# Tuning a minibinder against ribosomal protein uL30

The starting design is an 87-residue minibinder that sets its acidic β-strands against a lysine- and arginine-rich face of the archaeal large ribosomal subunit protein uL30.

Target: MAKKAGQAAAVVAADVPATGASAPAPEHAKDANDVLLVAIRIRGDVKKNIDIKKTMGLLRLHHKHHAALVRASPAINGMLFKCKDTIAYGVIDKETLVALLKKKAKLTGRRVLDEASLKNLTGHASYEALADALLKGEVKYHELHKQIVPIFRLHPARGGFDKGIKVSYQQGGVLGYQGSGINKLLARMI

Starting binder: GEEYEIPSEVEFEEDDDGKLEVFIELLFEPIKDPKDEDEIDVYGEWKEDDLLEIYIYKNGKEIMVKTIKFPPDEDPNDLINIVISLL

This is the structural model for those sequences.
Amino acid sequence: MAKKAGQAAAVVAADVPATGASAPAPEHAKDANDVLLVAIRIRGDVKKNIDIKKTMGLLRLHHKHHAALVRASPAINGMLFKCKDTIAYGVIDKETLVALLKKKAKLTGRRVLDEASLKNLTGHASYEALADALLKGEVKYHELHKQIVPIFRLHPARGGFDKGIKVSYQQGGVLGYQGSGINKLLARMI
Amino acid sequence: GEEYEIPSEVEFEEDDDGKLEVFIELLFEPIKDPKDEDEIDVYGEWKEDDLLEIYIYKNGKEIMVKTIKFPPDEDPNDLINIVISLL
Repeated sequence: MAKKAGQAAAVVAADVPATGASAPAPEHAKDANDVLLVAIRIRGDVKKNIDIKKTMGLLRLHHKHHAALVRASPAINGMLFKCKDTIAYGVIDKETLVALLKKKAKLTGRRVLDEASLKNLTGHASYEALADALLKGEVKYHELHKQIVPIFRLHPARGGFDKGIKVSYQQGGVLGYQGSGINKLLARMI
Repeated sequence: GEEYEIPSEVEFEEDDDGKLEVFIELLFEPIKDPKDEDEIDVYGEWKEDDLLEIYIYKNGKEIMVKTIKFPPDEDPNDLINIVISLL
């Protein structure tokens, strides 16, 4: 006595492509390690705190709306935390990093870092290739070449901030660690 | 009125299309209580010849968008004074 049941069903394979999307950002800033961060100076001079001014200078954040790429480490994370009431920072993803490079990367003398100069000065043939190298930690942006300006000068965030610039990200504002949320802010400033 | 120190910075830049832009940072610092400051940021882009479109932000909130006649070769201090007069 045999029972036979079966019907071949067509299998529709849906591939989820591996993207260049960055790994999920750590929930807390102190847990970031060996990941590419962007730090954006949001507020101007903070009077009477020389230690914060010195730390901002070490991060190359001398002016409001400047951005710097830094690689998370205990020392860097401590410096960013010291400045948390003046900056916004978080884990940059590839899509936003490529846009940043295309729109805001500059050479000395106010020249644009175009693809020809990018290849000549860094050895990378495209912004995507440079972004991959930066994300992997193979190069540091501020060490690429003397002619490449080591920071990005950004537009003020388009539309402004509903809660202004004096409220932390955790409280619905802009200041401090944003994890992956920094990418939405940065996109409004490119 | 209240006495203020108003440190200012002006930067000129060209965007990726070659158009002139100006960025102005003003910090209104009361002399008696410097921590009670107002931060003013201005972004301007020349739309044609002498017509400068400016966006003014106070403490991160956009408070004004205006087009003014200001040739790009004029004294930047005159532009700063115009911005202050609009506030």

Binder Glu39 forms salt bridges with target Arg43 and Lys64, while binder Phe23, Tyr43 and Tyr57 gather around target Pro156. All structures and binding outcomes here are computed, with no experiment behind them.

Each mutant is built on the reference, the best design so far, and compared with it. Substitutions are always in the binder.

## Glutamate 39 to tyrosine, tyrosine 43 to asparagine, lysine 61 to leucine

For this triple mutant, the predicted result is a large loss of binding relative to the reference. No reliable pose emerges. Tyr39 cannot replace the salt bridges, Asn43 lacks the ring that rested on target His155 and Pro156, and Leu61 alters a side chain that lay against target Lys163 and Gly164. Any of these could contribute.

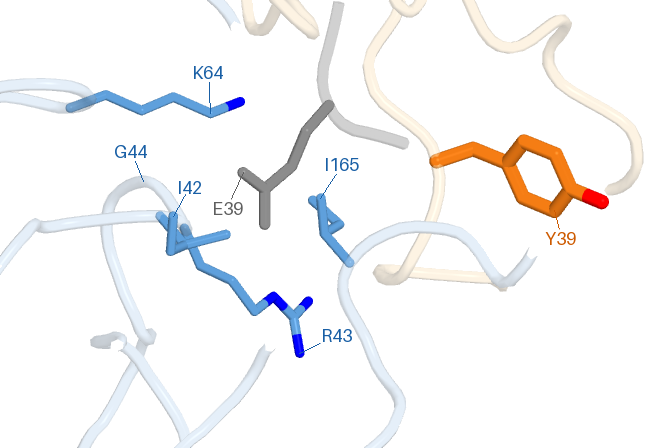
Glutamate 39 to tyrosine, laid onto the reference pose near target Arg43, Lys64 and Ile165, with the old side chain gray, the new one orange and target residues blue. In every panel, a dashed line is a polar contact in that particular model; the discussion ignores those that don't recur across predictions.

## Aspartate 38 to phenylalanine, tyrosine 43 to tryptophan

According to the structural model, this pair sharply decreases binding, leaving the binder's placement uncertain. Both substitutions add aromatic bulk to the third strand. Asp38 had no stable target contact, whereas Tyr43 touched target His155 and Pro156, but their effects cannot be separated here.

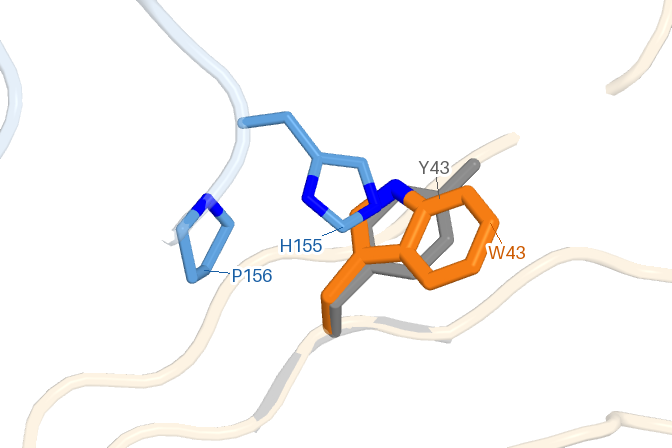
Tyrosine 43 to tryptophan, overlaid on the reference pose beside target His155 and Pro156.

## Glutamate 25 to proline

The binder bearing Pro25 is predicted to engage the target less tightly than the reference does. Glu25 lay against target Lys64, and the mutant has no dependable pose. Proline lacks a backbone amide hydrogen and may distort the second strand.

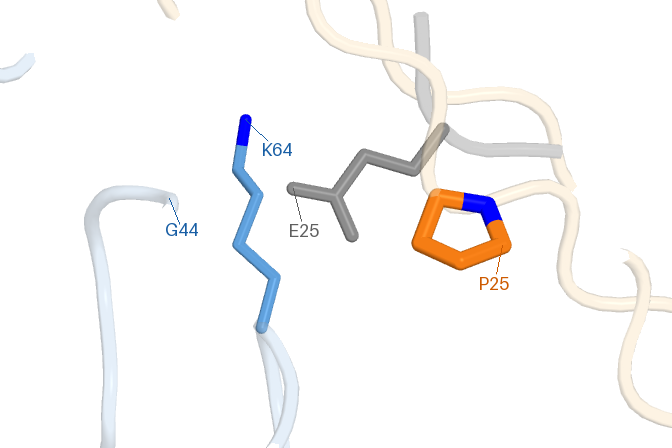
Glutamate 25 to proline, near target Gly44 and Lys64.

## Glutamate 39 to glutamine, tyrosine 57 to methionine

Modelled binding for this mutant falls far below the reference, and no clear pose is found. Glutamine keeps glutamate's shape but loses the charge that paired with target Arg43 and Lys64. Methionine removes a ring from target Pro156 and Gly160. Either loss could matter.

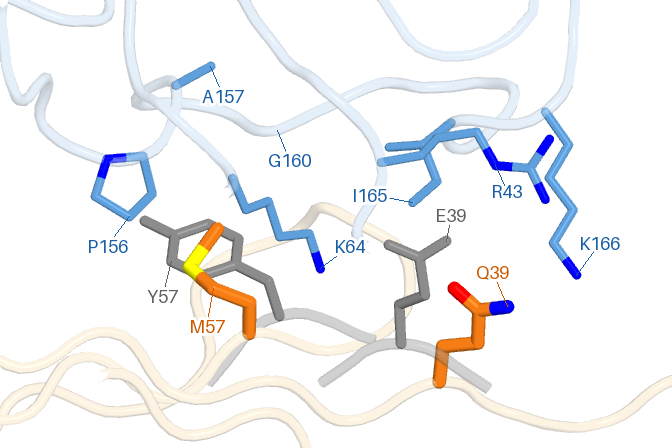
Glutamate 39 to glutamine and tyrosine 57 to methionine, with target Arg43, Lys64, Pro156 and Gly160.

## Glutamate 37 to asparagine, tyrosine 43 to tryptophan

The model indicates that these substitutions increase binding, so both enter the reference. Loop residue 37 trades its salt bridge with target Arg43 for a hydrogen bond to target Asp45, an acidic neighbor that may prefer a neutral amide. Trp43 rests on target His155, which binder Phe23 now also reaches.

Neither substitution can take sole credit. Since tryptophan is acceptable here, Phe38 becomes the likelier cause of the earlier loss.

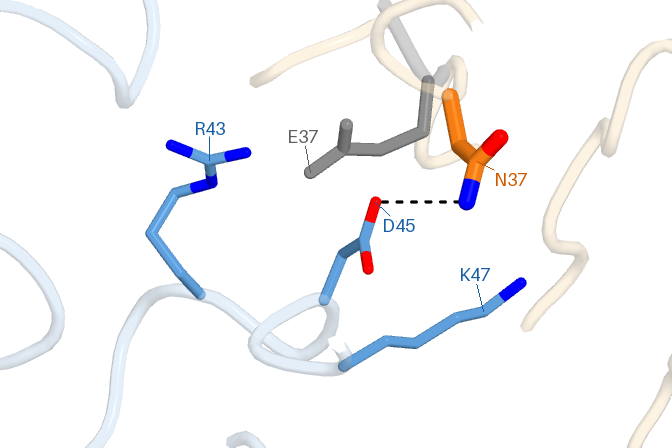
Glutamate 37 to asparagine, beside target Arg43, Asp45 and Lys47.

## Glutamate 39 to glutamine, aspartate 41 to lysine, tryptophan 43 to phenylalanine

The binder carrying these three is expected to hold the target far less tightly than the reference does. The model cannot place it with confidence. Both acids paired with target Lys64, which would now face a neutral amide and a potentially repulsive lysine. Phe43 also offers target His155 a smaller ring.

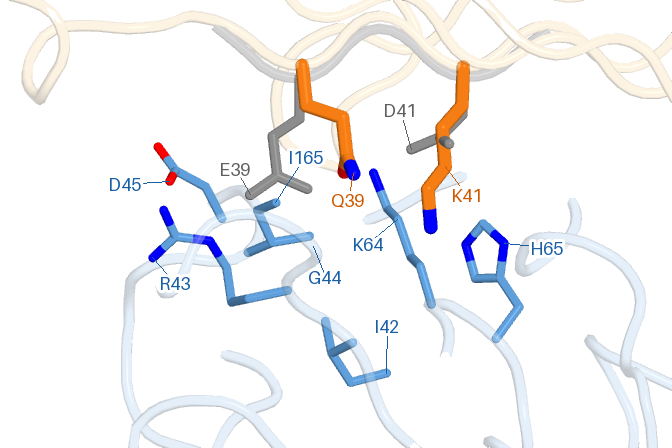
Glutamate 39 to glutamine and aspartate 41 to lysine, superimposed on the reference pose near target Arg43, Lys64 and His65.

## Glutamate 25 to serine

For the Ser25 mutant, the computed result is a gain in binding, and it becomes the reference. Serine only grazes target Lys64, but first-strand glutamates 9, 11 and 13 gain polar contacts with target His63, His66 and Lys106, respectively. A smaller side chain may let the sheet settle better. Proline's loss at this position therefore looks more like a backbone problem than a need for glutamate.

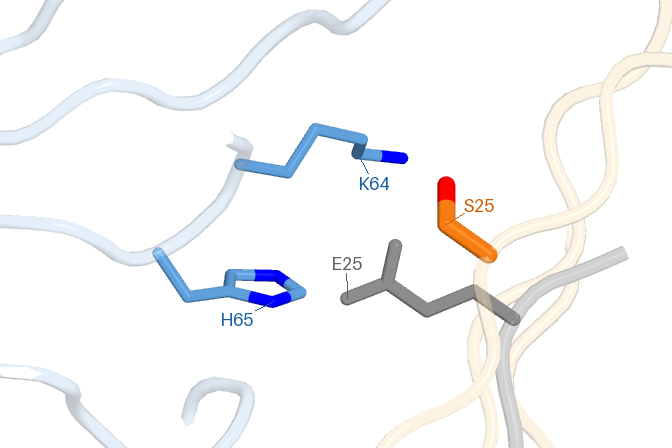
Glutamate 25 to serine, next to target Lys64 and His65.

## Glutamate 14 to isoleucine, aspartate 16 to glycine

In the structural model, this pair weakens binding. Position 14 loses its backbone hydrogen bond to target Lys106, and isoleucine finds no lasting partner. Gly16 gives up the salt bridge to target Lys103 and may loosen its loop.

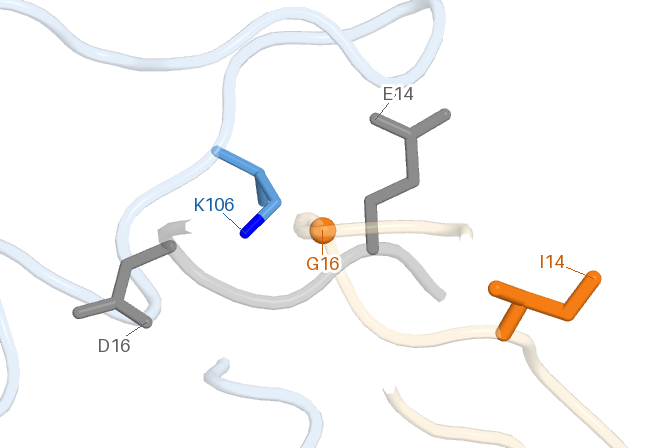
Glutamate 14 to isoleucine and aspartate 16 to glycine near target Lys106, with the reference binder laid onto the mutant's pose.

## Phenylalanine 12 to tyrosine, glutamate 14 to isoleucine

With Tyr12 and Ile14, the binder is predicted to engage the target more tightly, and both are kept. Residue 12 only brushes target Arg110 before and after. Ile14 now nestles against target Arg110 and Arg111, whose side chains offer nonpolar stems as well as charged tips. This suggests that Gly16 drove the preceding loss, although Tyr12 may also help.

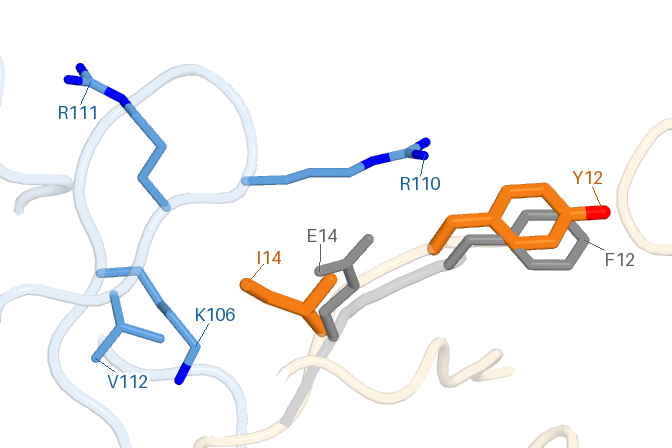
Phenylalanine 12 to tyrosine and glutamate 14 to isoleucine, with target Lys106, Arg110, Arg111 and Val112.

## Asparagine 37 to glutamate, aspartate 41 to glutamine

The prediction for this mutant is a large drop in binding, with no trustworthy pose. Glu37 returns a negative charge to a position that hydrogen-bonded to target Asp45. Gln41 removes a salt bridge to target Lys64 and lengthens a side chain beside target His65. The starting design docked with Glu37, so suspicion leans toward Gln41 or the combination.

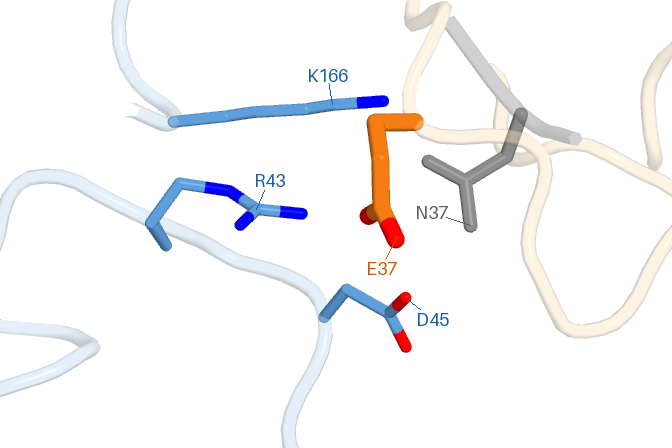
Asparagine 37 to glutamate, placed on the reference pose near target Arg43, Asp45 and Lys166.

## Asparagine 59 to aspartate

According to the model, Asp59 greatly decreases binding. Asn59 made only glancing contact with target Gly164 and Ile165, and aspartate actually gains a backbone hydrogen bond to the latter. Farther away, binder Glu11 loses target His66 and binder Asp16 loses target Lys103. The local contacts do not explain so large a loss.

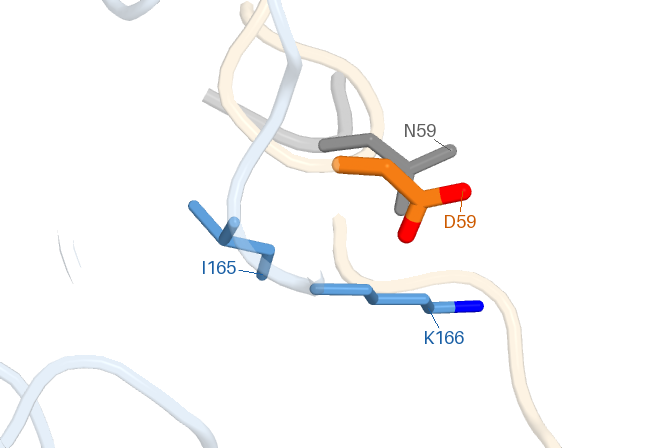
Asparagine 59 to aspartate, beside target Ile165 and Lys166.

## Glutamate 39 to aspartate

The binder bearing Asp39 is computed to bind much less tightly than the reference. It still touches target Ile165 and hydrogen-bonds to the backbone of target Gly44, but the salt bridges to target Arg43 and Lys64 disappear. The charge is unchanged and the side chain is one carbon shorter, so reach appears essential.

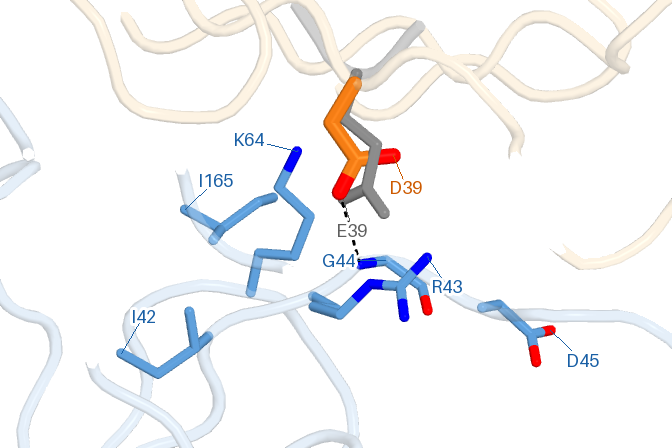
Glutamate 39 to aspartate, among target Arg43, Gly44, Lys64 and Ile165.

## Glutamate 29 to tyrosine

For the Tyr29 mutant, predicted binding shows a large loss. Glu29 paired with target Lys47 but sat close to the like charge of target Asp45. Tyrosine lies against both and hydrogen-bonds to the aspartate, which looks attractive locally. However, the salt bridge goes, and binder Glu11 loses target His66 and Arg153, so the ring may shift the sheet unfavorably.

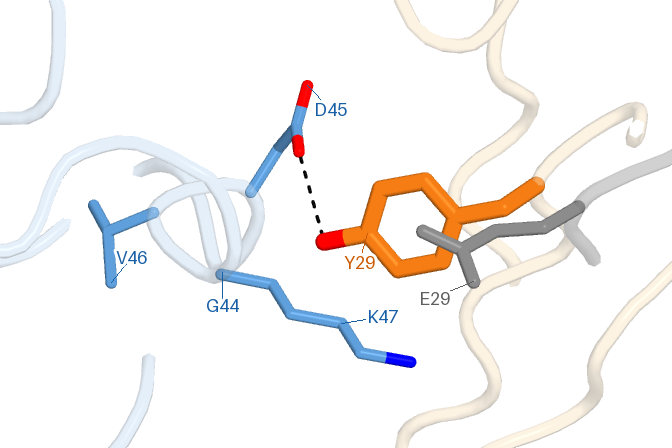
Glutamate 29 to tyrosine, by target Asp45 and Lys47.

## Proline 7 to glutamate, glutamate 13 to glycine, aspartate 41 to serine

The model has this trio increasing binding, and all three are carried forward. Where proline hardly reached target Lys47, Glu7 forms a salt bridge, taking over from binder Glu29. Gly13 surrenders contacts with target Lys106 and Arg153, while binder Ile14 gains target Val112.

Ser41 replaces the salt bridge to target Lys64 with a hydrogen bond and touches target Pro156, and the backbone of binder Ile40 now also bonds to that lysine. Individual contributions are unresolved, but position 41 apparently can do without a charge.

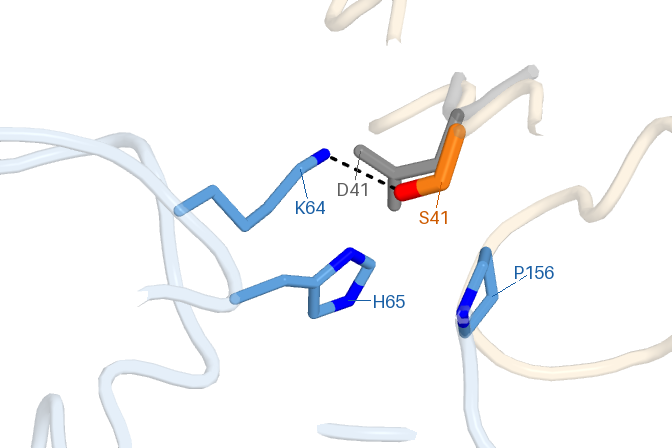
Aspartate 41 to serine, with target Lys64, His65 and Pro156.

## Isoleucine 40 to glutamine, tyrosine 57 to leucine

With Gln40 and Leu57, the binder is expected to engage the target far less tightly, and its pose is unresolved. Ile40 bonded to target Lys64 through its backbone, so glutamine may act indirectly by unsettling the strand. Leucine removes the ring lying on target His155 and Pro156. Neither is tested alone.

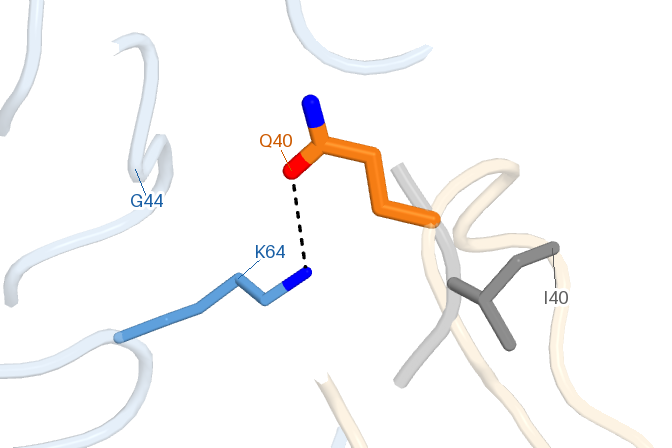
Isoleucine 40 to glutamine, near target Gly44 and Lys64.

## What this target wants from a binder

The best design carries Glu7, Tyr12, Gly13, Ile14, Ser25, Asn37, Ser41 and Trp43. Its predicted binding is far better than that of the start, and its interface is modelled with confidence.

Final binder: GEEYEIESEVEYGIDDDGKLEVFISLLFEPIKDPKDNDEISVWGEWKEDDLLEIYIYKNGKEIMVKTIKFPPDEDPNDLINIVISLL

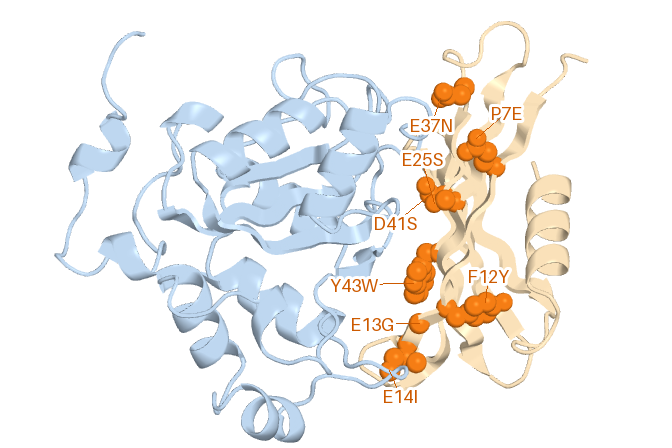
The final complex, with the target pale blue, the binder pale orange and side chains that differ from the start shown as orange spheres.

The predictions favor acids placed to reach particular basic residues. The clearest case is binder Glu39, which spans target Arg43 and Lys64. Binder Glu7, Glu11 and Asp16 pair with target Lys47, Arg153 and Lys103, respectively.

Elsewhere, the favored binders have small serines at 25 and 41 near target Lys64, and a neutral amide at 37 beside target Asp45. Aromatic rings at binder positions 43 and 57 cover target His155 and Pro156, and isoleucine at 14 lies along target Arg110 to Val112.

The models argue against shortening Glu39 and against binder Pro25, Tyr29 or Asp59. Neutralizing position 39, removing the ring at 57, and introducing Gly16, Phe38, Gln40, Lys41 or Gln41 are also suspect, though these were tried only in combinations. Even on this basic surface, the predictions reward the position and reach of a negative charge more than its mere presence.